# Editing a minibinder against ribonuclease P protein component

The target is the ribonuclease P protein component from Oscillospiraceae bacterium.

Target sequence: MKNTVSIKENREFSYLYRRGKFISSDCLIIYFRANRFNKNRLGITVSKKVGKAVIRNRVRRRIKESYREVESMLPLSYDFVIVARSSASLADYKKILSALKYLFKKAGLLSYEKNTDRDN

Starting binder sequence: SRRRQIERLANVTFQFKKYVRDNVENLNPEKARRVLSSIVSEMLESEDGEEIRDELEDFKETMKDKINEVESGEMSGKEFFIFVDHFYDLVADQ

Predicted starting complex, target first:
Amino acid sequence: MKNTVSIKENREFSYLYRRGKFISSDCLIIYFRANRFNKNRLGITVSKKVGKAVIRNRVRRRIKESYREVESMLPLSYDFVIVARSSASLADYKKILSALKYLFKKAGLLSYEKNTDRDN
Amino acid sequence: SRRRQIERLANVTFQFKKYVRDNVENLNPEKARRVLSSIVSEMLESEDGEEIRDELEDFKETMKDKINEVESGEMSGKEFFIFVDHFYDLVADQ
């Protein structure tokens, strides 16, 4: 990731859960809040309801890859925590990516894609 | 012990989650605040409730902020239930 560092401390996750904005879809939740840094910070949580460790690690990797794909469309100076809901265990990569884009768009944080074939 | 503290907080969070789940279609903000306060106060009055006072107050303030969002229309009752359910998972998974 170019513009994002990991959230490491439990208290920073807790702060976002308490003070952050909350938006949900069927398979994902996002907590977010502006920060004072020149970088984004990202935490990923996969609920035990999603499944056993192999399933949770797969879901975690899909969320992380989906975030990498959209990172360039996001503003800087935001903290994000992305939470997998139980239905994420049944979601393929396309579903996870689509859900994450929806959440960022609903949050007003995603730049709209323009027609990219116009003269560039 | 830390395990007992986690179990107490999880119990409080679960009781409130159950209330929200049972009332998700017609959540009343004022009643939700009263139920929240009652659940927290009951735990604080228990023999060892004071050991987790800070966690209980943090839980109460967090839920009150979200109930305010429900009251203003910024959050639906269904969204609030999803929030509370996730908060319970966080506590229970410690």
């Amino acid at each position: 990731m170019k513009n994002t560092v990991s959230i490491k401390e439990n208290r920073e996750f807790s702060y976002l859960y308490r003070r952050g904005k909350f938006i949900s879809s069927d398979c994902l939740i996002i907590y977010f809040r502006a920060n004072r840094f020149n970088k984004n910070r990202l935490g990923i949580t996969v609920s035990k309801k999603v499944g056993k460790a192999v399933i949770r690690n797969r879901v975690r990797r899909r969320i992380k890859e989906s975030y990498r794909e959209v990172e360039s469309m996001l503003p800087l100076s935001y903290d994000f925590v992305i939470v997998a809901r139980s239905s994420a265990s049944l979601a393929d990569y396309k579903k996870i990516l689509s859900a994450l884009k929806y959440l960022f768009k609903k949050a007003g944080l995603l730049s709209y894609e323009k027609n990219t074939d116009r003269d560039n | 012990s830390r395990r007992r503290q986690i179990e107490r907080l999880a119990n409080v969070t679960f009781q409130f989650k159950k209330y929200v789940r049972d009332n998700v279609e017609n959540l009343n903000p004022e009643k939700a605040r009263r139920v929240l306060s009652s659940i927290v106060s009951e735990m604080l009055e228990s023999e060892d409730g004071e050991e987790i006072r800070d966690e209980l107050e943090d839980f109460k303030e967090t839920m009150k902020d979200k109930i305010n969002e429900v009251e203003s229309g910024e959050m639906s009752g269904k969204e609030f239930f999803i929030f509370v359910d996730h908060f319970y998972d966080l506590v229970a998974d410690q």

Every structure and binding effect described here is a computer prediction rather than a measurement.

## Step 1: H86K + L90A

With H86K + L90A, predicted binding is far weaker. On binder helix 4, His86 lies against the target's Tyr17, Ile29, Tyr31 and Val83 and hydrogen-bonds to Tyr31, while Leu90 also covers Tyr17. The variant has no reliable pose. Adding charge and removing bulk plausibly spoil this largely hydrophobic patch, but the two effects cannot be separated.

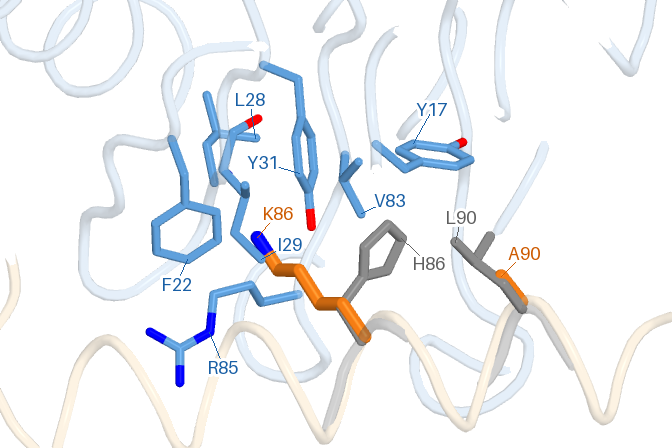
H86K + L90A laid onto the earlier pose near target Tyr17, Ile29 and Tyr31, with old side chains gray, new ones orange and target residues blue. The close-ups each come from a single predicted structure, whose polar contacts are dashed; the text goes by what most predictions agree on, which may be fewer bonds.

## Step 2: D58E

D58E leaves predicted binding about the same. On binder helix 3, either acid rests against target Arg18 and forms a salt bridge with it. The starting design remains the parent sequence.

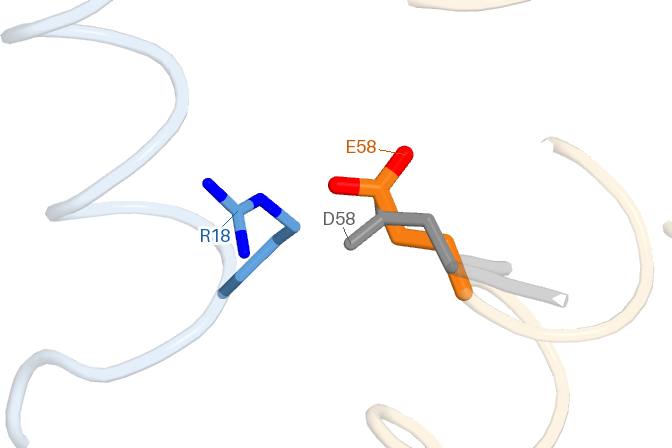
D58E beside target Arg18.

## Step 3: E79Y

The E79Y variant is predicted to bind much more weakly. Binder Glu79, on helix 4, forms a salt bridge with target Lys106. Tyrosine replaces this with a hydrogen bond, touches the target's Phe22, Ile23 and Ser24, and bonds to the Ser24 backbone. These richer contacts do not explain the loss.

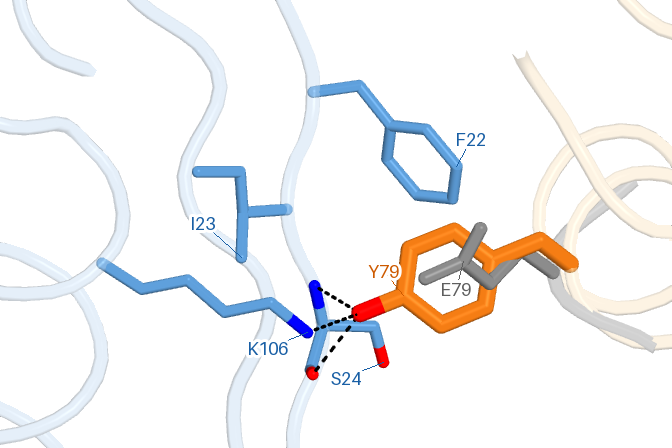
E79Y with target Phe22, Ile23, Ser24 and Lys106.

## Step 4: I82L + D85L

For I82L + D85L, the predicted effect is strongly negative. On binder helix 4, Ile82 nestles among the target's Phe22, Ser24, Ile29 and Arg85, and binder Asp85 pairs with target Lys49. The variant cannot be placed with confidence. Altered branching, the missing charge or both could be responsible.

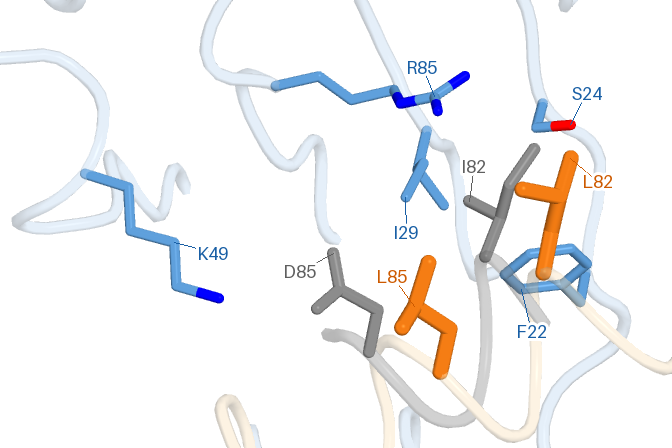
I82L + D85L with target Phe22, Ser24, Ile29, Lys49 and Arg85.

## Step 5: F83Y

F83Y is predicted to bind more tightly. The ring, on binder helix 4, still lies against target Phe22 and Tyr31, and the residue now hydrogen-bonds to the backbone of target Tyr17. The added hydroxyl probably explains the gain, which comes even though binder Asp58 stops packing against target Arg18. This variant becomes the parent sequence.

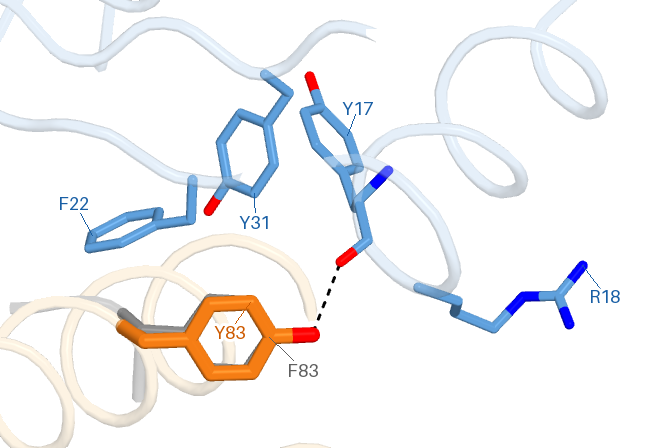
F83Y with target Tyr17, Arg18, Phe22 and Tyr31.

## Step 6: K66Y

K66Y is predicted to bind far worse. From binder helix 3, Lys66 hydrogen-bonds to the backbone of Gly20 in a target loop. With tyrosine, no dependable pose emerges; a rigid ring may be a poor substitute for a flexible, charged donor.

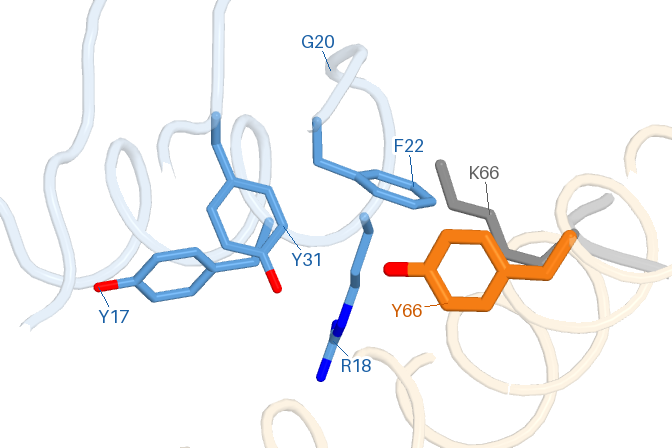
K66Y near target Tyr17, Arg18, Gly20, Phe22 and Tyr31.

## Step 7: D93N

The predicted effect of D93N is roughly neutral. Asp93, at the end of binder helix 4, touches target Lys48 and makes a backbone hydrogen bond with it. Asparagine keeps no lasting contact, suggesting that this link contributes little. The edit is not kept.

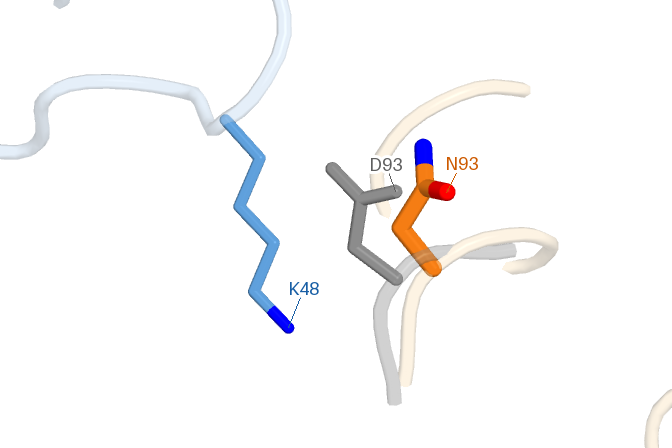
D93N beside target Lys48.

## Step 8: K66Q

Predicted binding is much weaker with K66Q. Glutamine loses the bond to target Gly20 and only grazes target Arg18; binder Asp93 also loses its backbone bond to target Lys48. Glutamine can donate hydrogen bonds, but it may lack the reach or charge needed here.

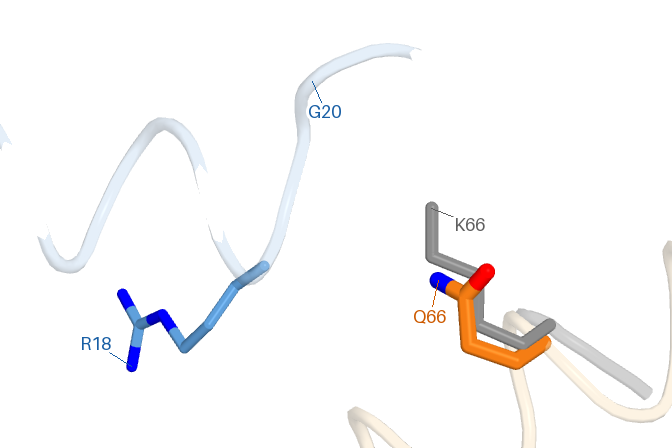
K66Q with target Arg18 and Gly20.

## Step 9: H86L

H86L is predicted to bind about as well as the parent sequence. Leucine keeps target Ile29 and picks up Phe22, giving up Tyr17, Tyr31 and Val83. Elsewhere, binder Asp58 and Thr62 engage target Arg19, and binder Phe87 meets target Arg18. Binder Lys17 is no longer near the like charge of target Lys49, but binder Asp85 and Asp93 lose their bonds to target Lys49 and Lys48, respectively. The gains and losses seem to cancel, and His86 stays.

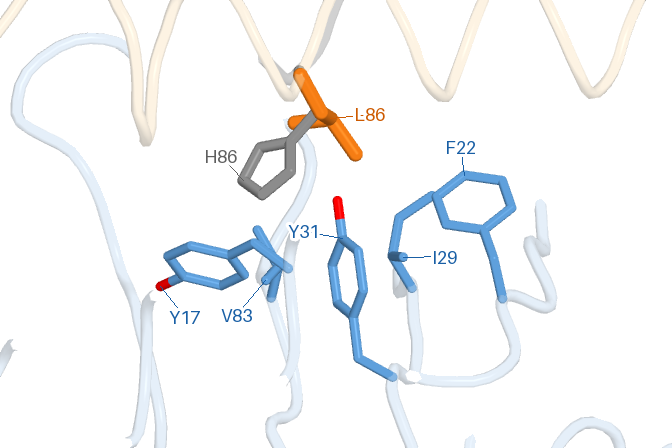
H86L with target Tyr17, Phe22, Ile29, Tyr31 and Val83.

## Step 10: K66V

K66V has a large negative predicted effect. Valine is short, has no side-chain donor and makes no steady contact in place of the bond to target Gly20. Binder Asp93 again loses its backbone bond, but step 7 suggests that this is the lesser problem.

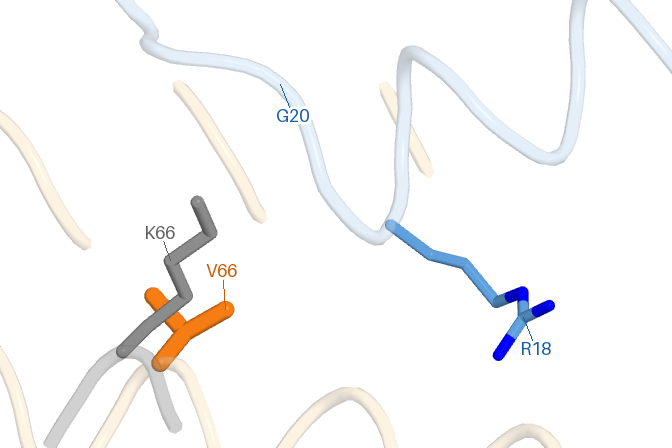
K66V near target Arg18 and Gly20.

## Step 11: E79A

With E79A, predicted binding hardly changes. In this parent sequence, binder Glu79 only brushes target Phe22 and Lys106. Alanine still brushes Phe22, and binder Asp58 regains its packing on target Arg18. The acid appears dispensable, so tyrosine's penalty in step 3 may have more to do with bulk than with lost charge. Glu79 is retained.

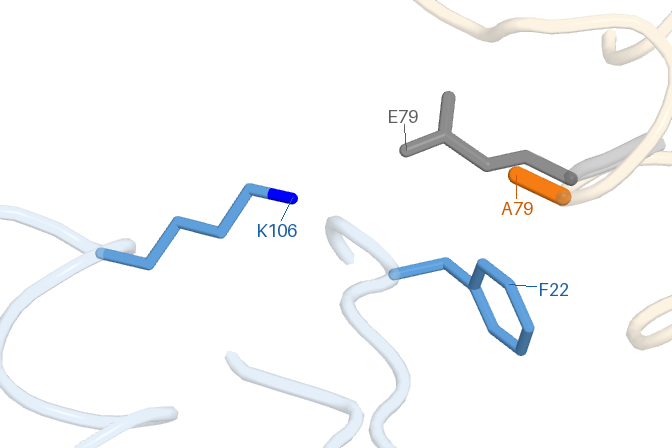
E79A with target Phe22 and Lys106.

## Step 12: Y83D + H86A

Y83D + H86A comes out about level with the parent sequence in predicted binding. However, the binder adopts a different pose, in which neither position reaches target Tyr17 or Tyr31. Binder Asp83 touches target Phe22 and Ile23 and hydrogen-bonds to Ser24, while binder Ala86 meets target Ile29 and Arg85. The tie therefore says little about the rings' value in the original pose, and neither edit is kept.

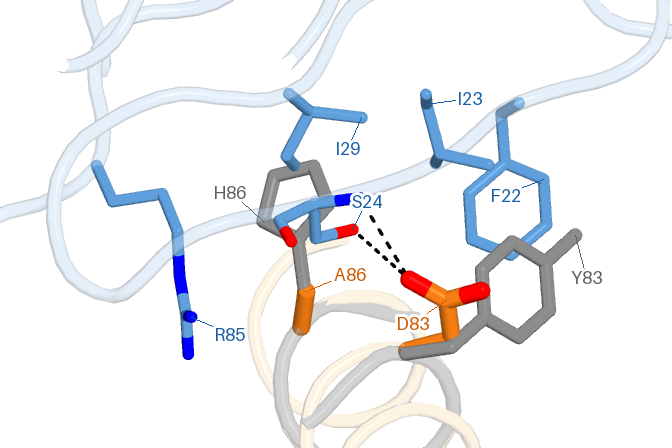
Y83D + H86A, with the old binder laid onto the new pose, beside target Phe22, Ile23, Ser24, Ile29 and Arg85.

## Step 13: D58E + F87Q

Predicted binding is stronger with D58E + F87Q. Binder Glu58 keeps the salt bridge to target Arg18 and restores packing against it. On binder helix 4, Phe87 has no steady contact, whereas Gln87 hydrogen-bonds to target Tyr31. Binder Lys17 also no longer sits near target Lys49. D58E alone was neutral, which hints at a role for glutamine, but that was on an earlier parent sequence and F87Q is never tested alone. Both edits are carried forward.

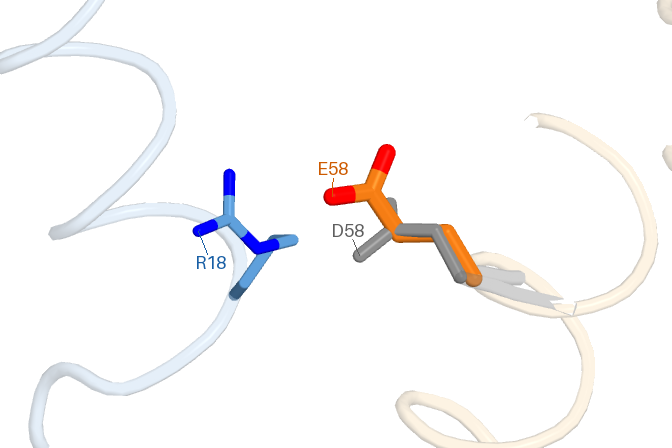
D58E beside target Arg18.

## Step 14: K64E + Y83H

K64E + Y83H is predicted to bind much worse. Position 64, on binder helix 3, has no lasting target contact with either residue. Binder His83 stays against target Phe22 and Tyr31 but trades the Tyr17 backbone bond for one to Tyr31. Binder Glu79 shifts from target Lys106 to Phe22, and binder Glu58 and His86 lose packing on target Arg18 and Ile29, respectively. Losing the backbone bond is a plausible cause, though K64E may contribute.

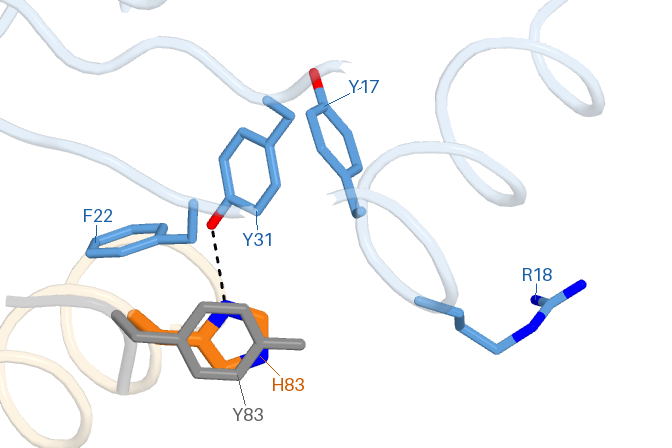
Y83H with target Tyr17, Arg18, Phe22 and Tyr31.

## Step 15: I82L + H86N

The predicted effect of I82L + H86N is sharply negative. Of isoleucine's partners, binder Leu82 keeps only target Phe22. Binder Asn86 holds target Ile29 and Tyr31, hydrogen bond included, but loses Tyr17 and Val83. Binder Met75, in a loop, also leaves target Phe22. A new bond from binder Gln87 to the target's Tyr17 backbone apparently cannot offset the thinner packing. I82L is shared with step 4, but is never isolated.

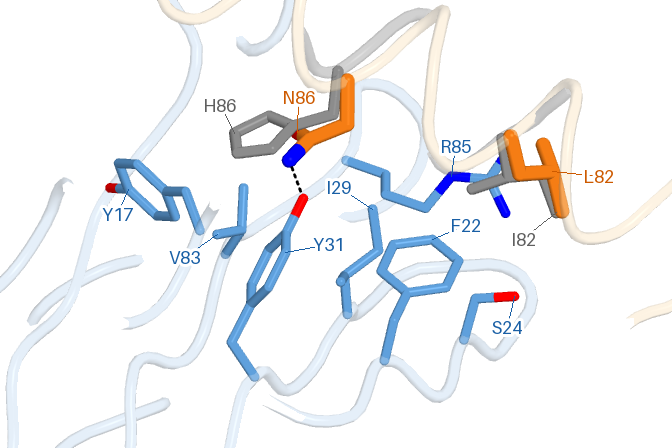
I82L + H86N with target Tyr17, Phe22, Ser24, Ile29, Tyr31, Val83 and Arg85.

## Step 16: K66R

The K66R variant is predicted to bind better. Arginine keeps the hydrogen bond to the target's Gly20 backbone and adds one to the Arg18 backbone. Its long side chain ends in a broad, positive group of donors, which likely suits neighboring carbonyls. K66R joins the parent sequence.

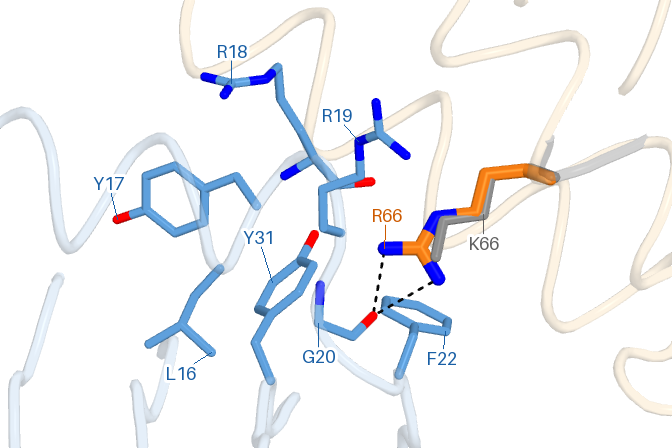
K66R beside the target segment from Leu16 to Gly20, with Phe22 and Tyr31.

## Step 17: R66E

R66E is predicted to bind far more weakly. Glutamate cannot donate to backbone carbonyls and makes no stable target contact. Elsewhere, binder Ile82 leaves target Ser24, and binder Tyr83 and Asp93 lose hydrogen bonds to target Tyr17 and Ser47, respectively. Although the target has arginines nearby, this position seems to answer to their backbone rather than their charge. Arg66 stays.

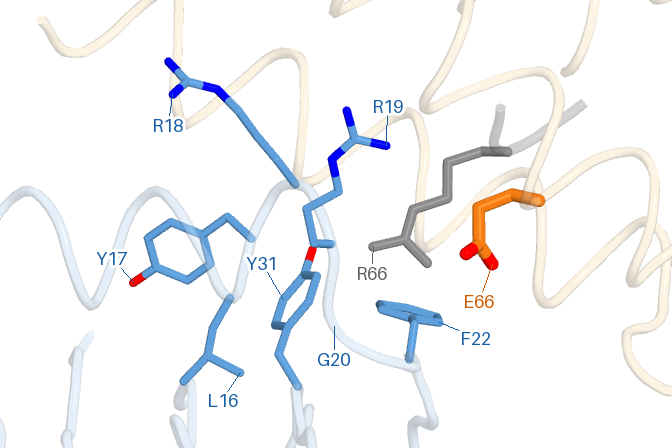
R66E beside the target segment from Leu16 to Gly20, with Phe22 and Tyr31.

## The final design

The best design comes from step 16. It carries D58E + K66R + F83Y + F87Q, has a confidently modelled interface and is predicted to bind far better than the start.

Final binder sequence: SRRRQIERLANVTFQFKKYVRDNVENLNPEKARRVLSSIVSEMLESEDGEEIRDELEEFKETMKDRINEVESGEMSGKEFFIYVDHQYDLVADQ

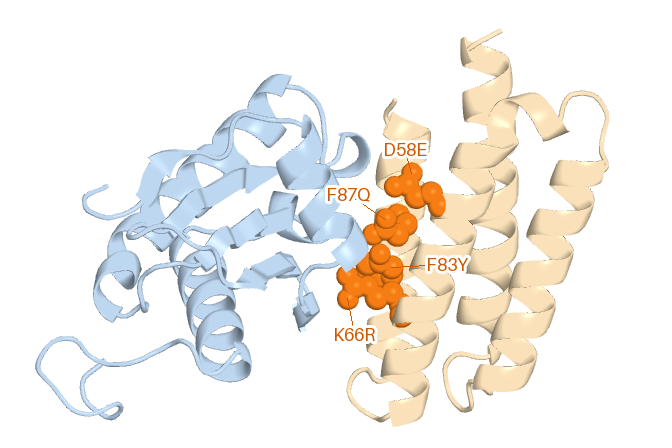
The final complex, with the target pale blue, the binder pale orange and side chains that differ from the start as orange spheres.

## What this target wants from a binder

The predictions favor close packing by binder helix 4 over the target's Tyr17, Phe22, Ile29 and Tyr31. Binder Ile82, Tyr83, His86 and Leu90 supply it, with Tyr83 also bonding to the Tyr17 backbone and Gln87 to Tyr31. Position 86 tolerates leucine, with rearranged contacts.

At binder position 66, they favor a long, positive donor for the target backbone around Gly20, with arginine ahead of lysine. Around the edges, binder Glu58 pairs with target Arg18, Asp65 with Arg19, and Asp85 and Asp89 with Lys49, though the need for these charges is not tested in isolation. The acids at binder positions 79 and 93 appear optional.

The predictions argue against tyrosine, glutamine, valine or glutamate at binder position 66 and tyrosine at 79. They also disfavor H86K + L90A, K64E + Y83H and both pairs containing I82L, without showing which edit in each pair is responsible.